The target is UPF0311 protein SAMN05421850_11140, from Alphaproteobacteria.

Target sequence: MDHLKSEFLFEMSAEIEPLQPVGATPAGKRYIAYVRGGTFEGPRLKGRVLPGGGDWVLVRSDRVFQLDVRITLETDDGALIYTTYRGARHGSADVMRRIAAGEPVRADEYYFRTTPYFETGADTYAWLNGIVSVGIGQDRPGGVTYRVHQIL

Starting minibinder: EPLTPEEAPELAKELHALIKDARKNGTTRTPEFLARSLELSDKLYAHYGVYGVMQQLDDLDDQ

Modelled complex:
């Protein structure tokens, strides 16, 4: 198999609390972004993002935004899914300037990728425990969306 | 009530100053700070997105 195959799982968005700017540390500039809520929806599962998780973002000296996320998803039928991911977000100076100006930017104009892992005790969704996935992030007015694909 | 391109940088400066002053004065847990920071953050997230707001705050720290 020379190329990875993937299948769309769901699109997710999160509502974020005011940032906690930790500031410059030896590791880089740290921001903590707690989740207030959100939604996810796909062909096999949908529901909401529970409050209480977050993203422990590091802005590196090379200007990469390094994501470190822990969240809980709740499906419409009541299952809880612990979700974790790391990620990287970076792009050309032009793309980053347009984002900083509040202009729409397409997902294929820059690099915003995540590596979600799932953990659940619910039998209906137990197949999530055995997969790896990749998320495609997109900065948008009002927040960030992630389109998550299972690697087959 | 979307922010205009002229309003958004001014609100980013206001949020930056609000956080800086509250940390200096030990007032980051007052109802007044929490309400105002939430209001500013929601408007700024609607304009820049969460990582765009991080960029704005990061740039303002360099000034």
């Amino acid at each position: 198999m020379d190329h990875l195959k993937s299948e769309f799982l769901f699109e997710m968005s999160a509502e974020i609390e005011p940032l906690q700017p930790v500031g410059a540390t030896p590791a880089g500039k740290r921001y903590i972004a707690y989740v207030r809520g959100g939604t996810f929806e796909g062909p096999r599962l949908k529901g909401r993002v529970l409050p209480g998780g977050g993203d422990w973002v590091l802005v590196r000296s090379d200007r990469v935004f390094q994501l470190d996320v822990r969240i809980t998803l709740e499906t419409d039928d009541g299952a809880l899914i612990y979700t974790t991911y790391r990620g990287a977000r970076h792009g050309s100076a032009d793309v980053m300037r347009r984002i900083a100006a509040g202009e729409p930017v397409r997902a294929d104009e820059y690099y915003f990728r995540t590596t979600p892992y799932f953990e659940t005790g619910a039998d209906t969704y137990a197949w999530l425990n055995g997969i790896v996935s990749v998320g495609i992030g997109q900065d948008r007015p009002g927040g960030v969306t992630y389109r998550v694909h299972q690697i087959l | 009530e979307p922010l205009t391109p002229e309003e958004a940088p001014e609100l980013a400066k206001e949020l930056h100053a609000l956080i800086k002053d509250a940390r200096k004065n030990g007032t980051t847990r007052t109802p007044e700070f929490l309400a105002r920071s939430l209001e500013l953050s929601d408007k700024l997230y609607a304009h820049y997105g969460v990582y765009g707001v991080m960029q704005q705050l990061d740039d303002l720290d360099d000034q």

All structures and effects on binding here are computed, not measured, and reflect a prediction model's judgment of the interface.

What happens when the binder's Leu38, which rests against target Pro18 from helix 2, changes to Arg? The mutation is predicted to boost binding, and this design becomes the template, the best so far and the base for the next step. Arg38 forms a salt bridge with target Glu17, which seems to outweigh the nearby positive charge of target Arg36. Binder Asp62 also gains a salt bridge with target Lys29.

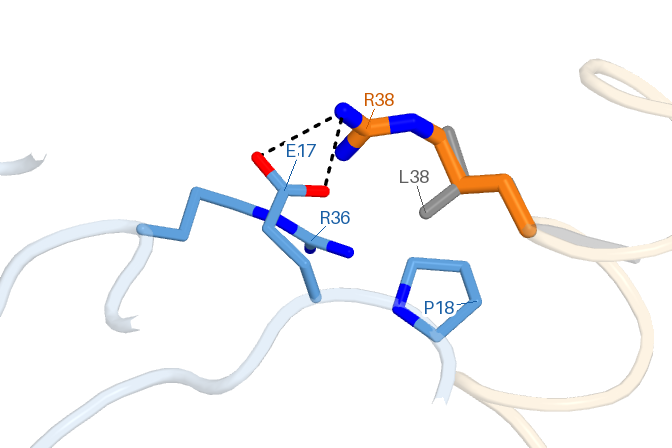
Leu38 to Arg, with the old side chain gray, the new one orange, and target Glu17, Pro18 and Arg36 blue. These views use one predicted model apiece and draw its polar contacts as dashes; only those that persist from model to model count as bonds in the text.

How does Tyr45 to Arg fare in the same helix? The tyrosine lies against target Ile16, Glu17 and Leu19, and hydrogen bonds to the target backbone at Glu17, Leu19 and Gly142. By the model, the mutant is far less likely to bind, so Tyr45 stays. The prediction is too uncertain to assign new contacts, but a flexible, charged chain probably cannot replace the ring's packing.

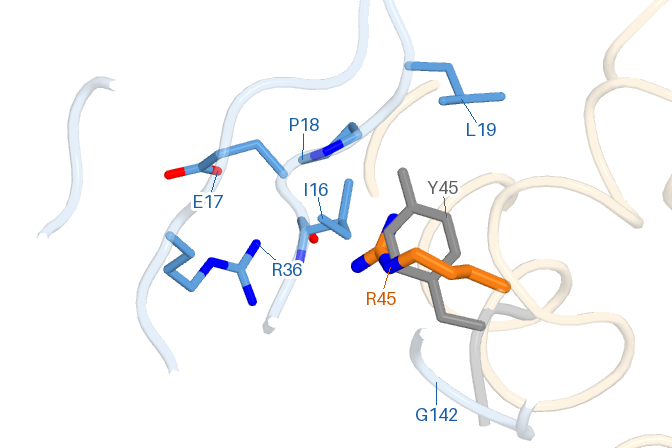
Tyr45 to Arg, with target Ile16 through Leu19, Arg36 and Gly142.

In binder helix 3, Asp58 makes a salt bridge with target Lys29 and a backbone hydrogen bond to target Tyr31. What does Asp58 to Ser do? It is predicted to boost binding and joins the template. Ser58 hydrogen bonds to both residues, while binder Tyr48, Gln55 and Gln56 lose contacts around target Met96 to Ala101. One possible benefit is less crowding of negative charge beside binder Asp59, Asp61 and Asp62.

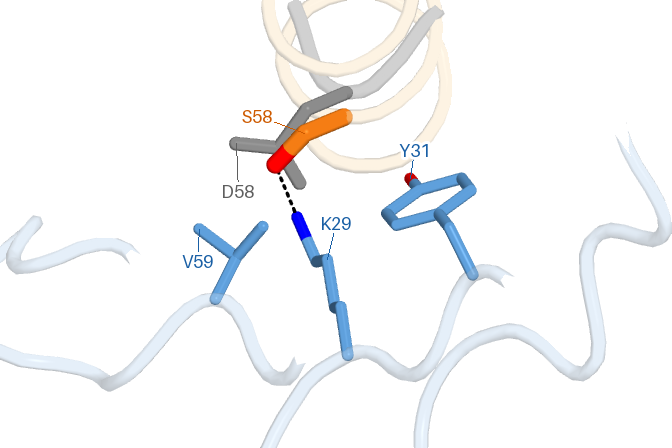
Asp58 to Ser, with target Lys29, Tyr31 and Val59.

What comes of Asp62 to Glu, which lengthens a binder side chain paired with target Lys29? The model rates this design less likely to bind, and it is set aside. The salt bridge survives, binder Arg38 gains contact with target Pro18, and binder Val53 loses its packing against target Leu19. These shifts offer no clear explanation.

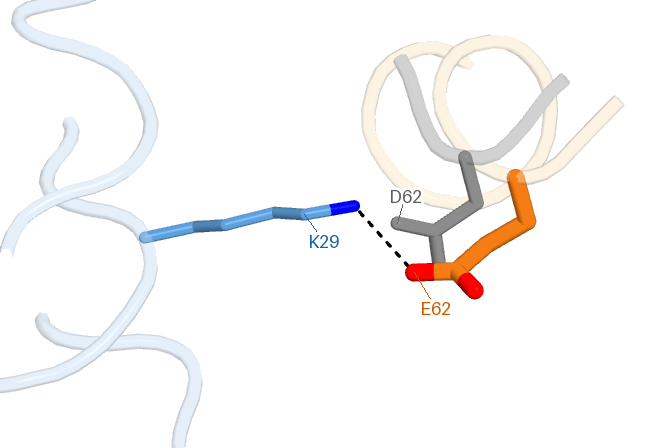
Asp62 to Glu, beside target Lys29.

Binder Ser41, in helix 2, touches target Pro18. How does Ser41 to Asp compare? Predicted binding diminishes, so the template keeps serine. Asp41 holds that contact and adds a hydrogen bond to the backbone of target Leu19, but binder Asp42 loses its salt bridge with target Arg36, and binder Tyr45 its packing against target Glu17. Disturbing the neighbors may cost more than the new bond returns.

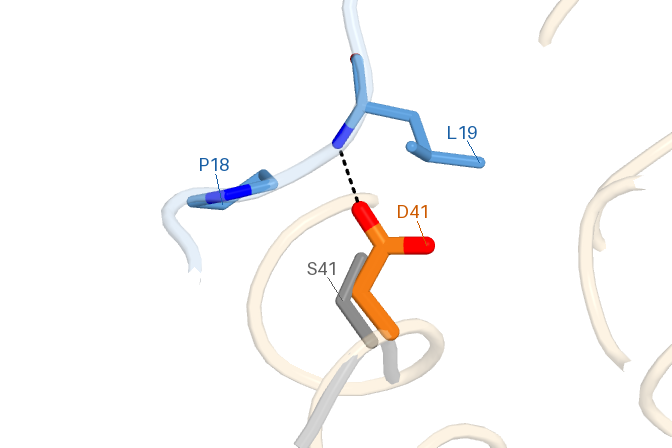
Ser41 to Asp, with target Pro18 and Leu19.

What is the effect of Arg38 to Lys, where the binder's arginine pairs with target Glu17? This step is predicted to diminish binding and is dropped. Lys38 lies against target Pro18 and stays near target Arg36, but makes no bridge to Glu17. Positive charge alone appears insufficient without arginine's reach and forked tip.

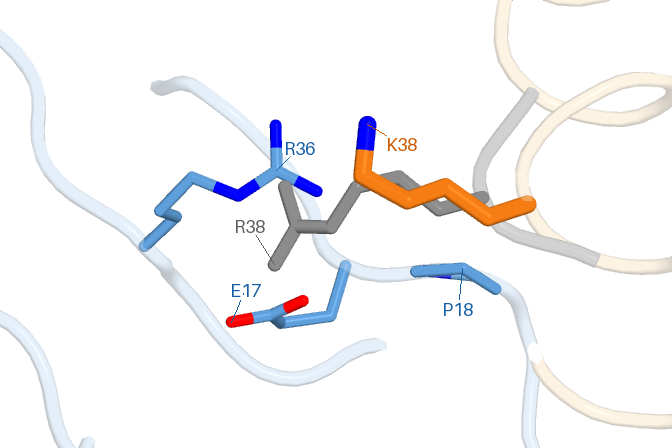
Arg38 to Lys, with target Glu17, Pro18 and Arg36.

Binder Val50 meets target Ile16 from helix 3. What follows from Val50 to Ala? The design is less likely to bind, by the model, and valine remains. Alanine still reaches Ile16, but with two fewer methyl groups it probably fills this hydrophobic spot less well.

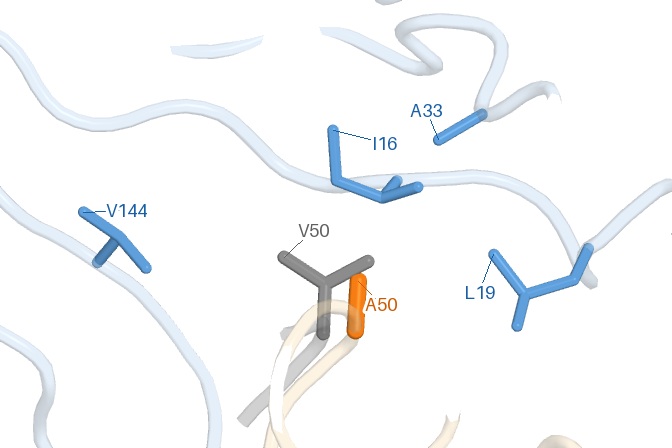
Val50 to Ala, with target Ile16, Leu19, Ala33 and Val144.

How does the binder respond to Ser58 to Met, given the serine's hydrogen bonds to target Lys29 and Tyr31? Predicted binding is about the same, and the template is unchanged. Met58 trades those bonds for packing against target Lys29 and Val59. Since such different side chains do comparably well, the earlier gain may owe more to removing aspartate than to serine's bonds.

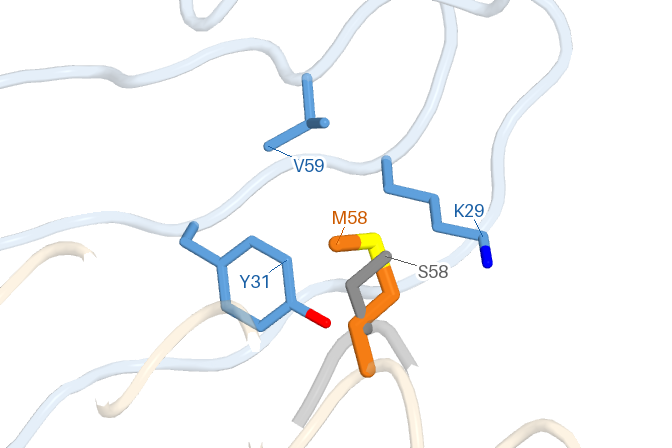
Ser58 to Met, with target Lys29, Tyr31 and Val59.

What about Tyr45 to Trp? The binder's tyrosine covers target Ile16, Glu17 and Leu19 and hydrogen bonds to the backbone of the latter two. The mutation is predicted to diminish binding sharply and is discarded. Trp45 contacts target Ile16, Glu17 and Pro18 and makes a backbone bond with target Gly142, but the bonds to Glu17 and Leu19 are gone. The site seems to need tyrosine's shape and hydroxyl as well as an aromatic ring.

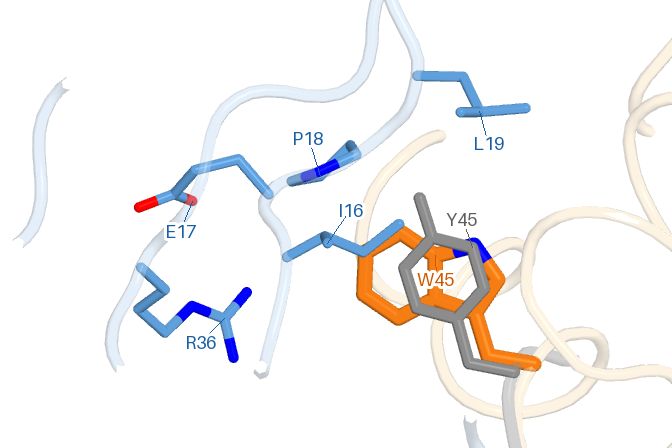
Tyr45 to Trp, with target Ile16 through Leu19 and Arg36.

With Ser58 now in the binder, what does Arg38 to Leu do at the position that pairs with target Glu17? The reversion leaves the design less likely to bind, by the model, so arginine stays. Leu38 returns to target Pro18 and cannot form the salt bridge, which supports that bridge as the source of arginine's advantage.

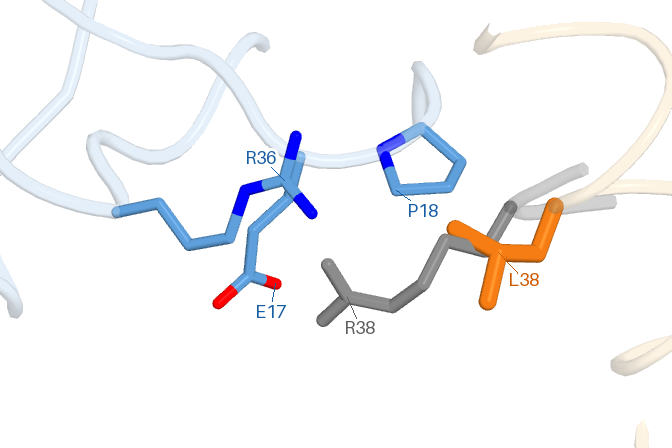
Arg38 to Leu, with target Glu17, Pro18 and Arg36.

What if Arg38 to Asn and Leu57 to Asn come together? The binder's arginine bridges to target Glu17, and its helix 3 leucine leans on target Tyr31. The pair is predicted to diminish binding greatly, and neither is kept. Asn38 touches target Pro18 without the bridge, while Asn57 stays against Tyr31 and adds a hydrogen bond. The missing bridge probably contributes, but this step cannot separate the two mutations.

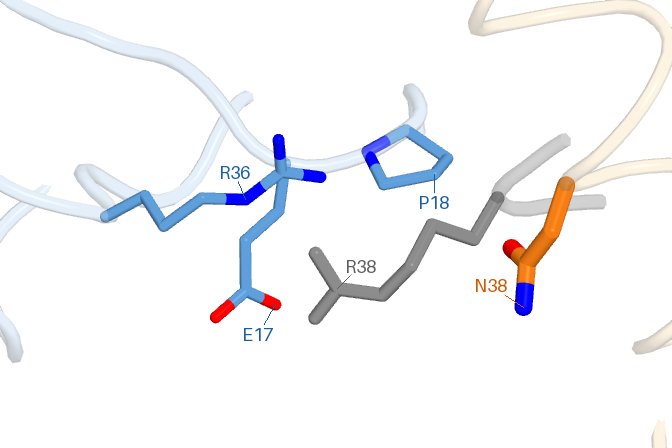
Arg38 to Asn, with target Glu17, Pro18 and Arg36.

How do Ser37 to Asp and Met54 to Ile fare as a pair? Binder Ser37 only grazes target Pro18 from helix 2, whereas Met54 in helix 3 sits among target Leu19, Tyr31, Val57 and Phe65. The model finds this design far more likely to bind, and it becomes the template. Asp37 settles against Pro18, Ile54 keeps methionine's partners, and binder Asp61 gains a hydrogen bond to Tyr31. The stiffer isoleucine may suit this hydrophobic patch, and the closer contact at Pro18 may help, but neither mutation can be credited alone.

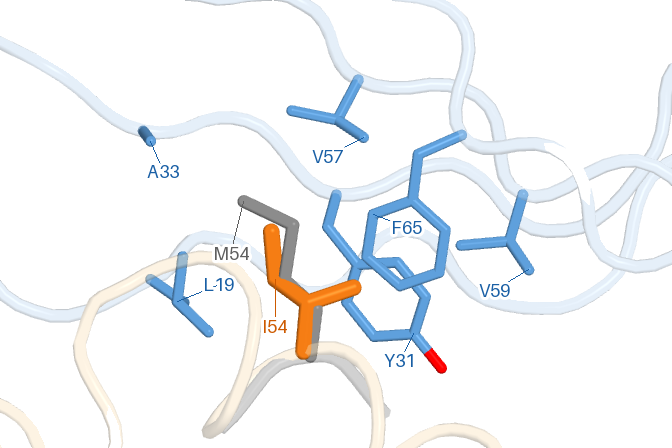
Met54 to Ile, with target Leu19, Tyr31, Ala33, Val57, Val59 and Phe65.

Binder Val53, in helix 3, just brushes target Leu19. What does Val53 to Ala bring? Binding is predicted to diminish, and the template retains valine. Ala53 has no lasting contact with the target, and binder Tyr51 loses touch with target Val57. Valine may help seat the surrounding residues despite its slight direct contact.

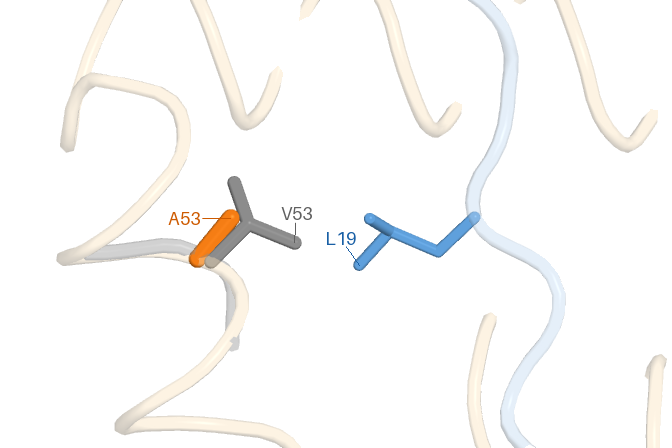
Val53 to Ala, beside target Leu19.

What results from Ala46 to Pro, where the backbone of binder helix 2 hydrogen bonds to that of target Gly142? By the model, the mutant is less likely to bind, and it goes no further. That bond persists, but binder Arg23, Asp37 and Asp42 lose contacts with target Pro21, Pro18 and Arg36, respectively. Proline lacks the amide hydrogen that helices use, so it may distort this one.

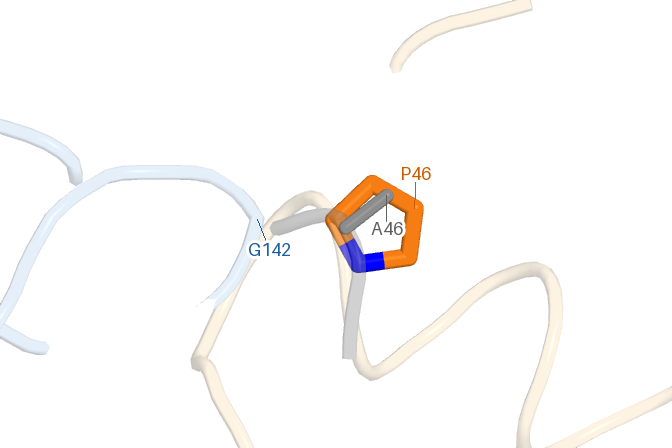
Ala46 to Pro, beside target Gly142.

Binder Asp59 forms a salt bridge with target Arg63 from helix 3. How does Asp59 to Glu turn out? The model sees little difference, so aspartate stays. Glu59 finds no consistent partner on the target, suggesting that this bridge adds little.

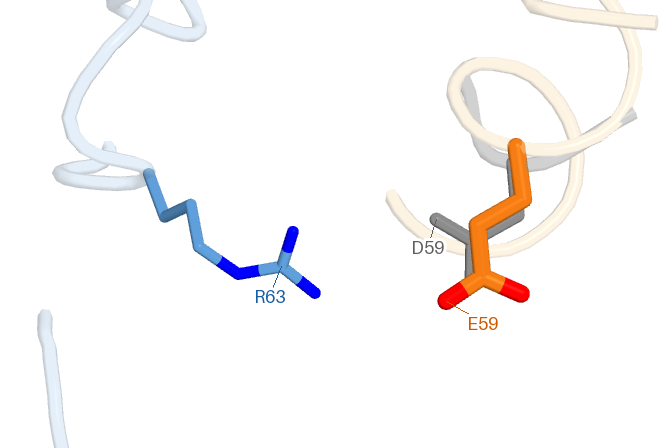
Asp59 to Glu, beside target Arg63.

What does Arg23 to Gln do in binder helix 1, where the arginine rests on target Pro21 and hydrogen bonds to its backbone? The design is about as likely to bind, by the model, and the template stands. Gln23 only skims Pro21, so the arginine's contacts appear dispensable.

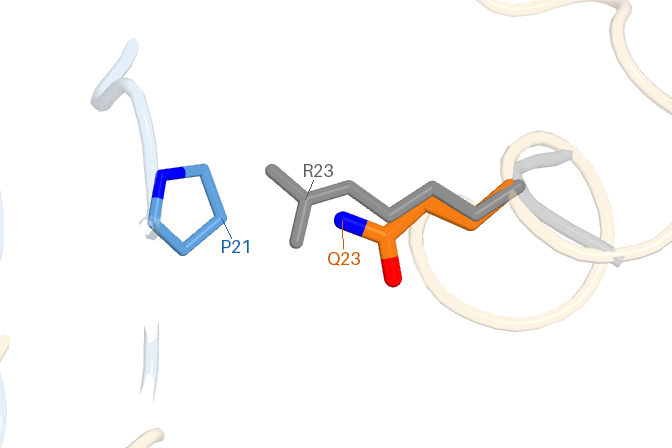
Arg23 to Gln, beside target Pro21.

The best design overall carries Ser37 to Asp, Leu38 to Arg, Met54 to Ile and Asp58 to Ser. Its interface is modelled with confidence, and it is predicted to be far more likely to bind than the starting design.

Final sequence: EPLTPEEAPELAKELHALIKDARKNGTTRTPEFLARDRELSDKLYAHYGVYGVIQQLSDLDDQ

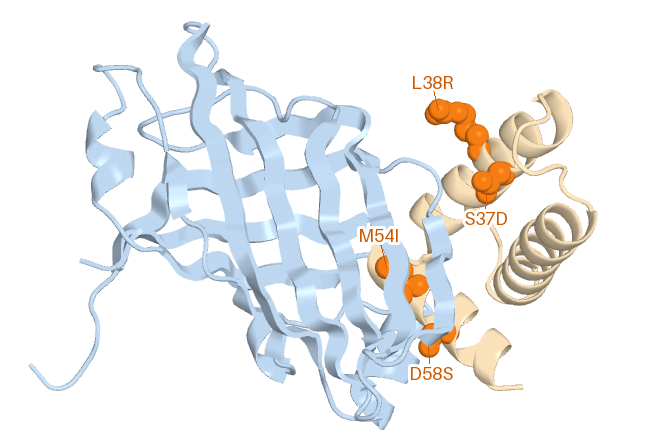
The final complex, with the target pale blue, the binder pale orange and the side chains that differ from the start as orange spheres.

Against this target, the predictions favor a binder whose helix 2 follows the stretch from target Ile16 to Leu19. Binder Tyr45 supplies packing and hydrogen bonds to the target backbone there, and binder Arg38 reaches target Glu17. In helix 3, they favor valine over alanine at binder positions 50 and 53, and a hydrophobic residue at 54 facing target Leu19, Tyr31, Val57 and Phe65, with Ile54 and Asp37 supported only as a pair. Binder Tyr51 packs extensively and hydrogen bonds to target Asp55 and Tyr146, though no step tests it. Position 58 does better uncharged, as serine or methionine, while positions 23 and 59 tolerate the substitutions tried.

The predictions argue against replacing the binder's Tyr45 or Arg38, even with similar residues, and against aspartate at 41, proline at 46 or glutamate at 62.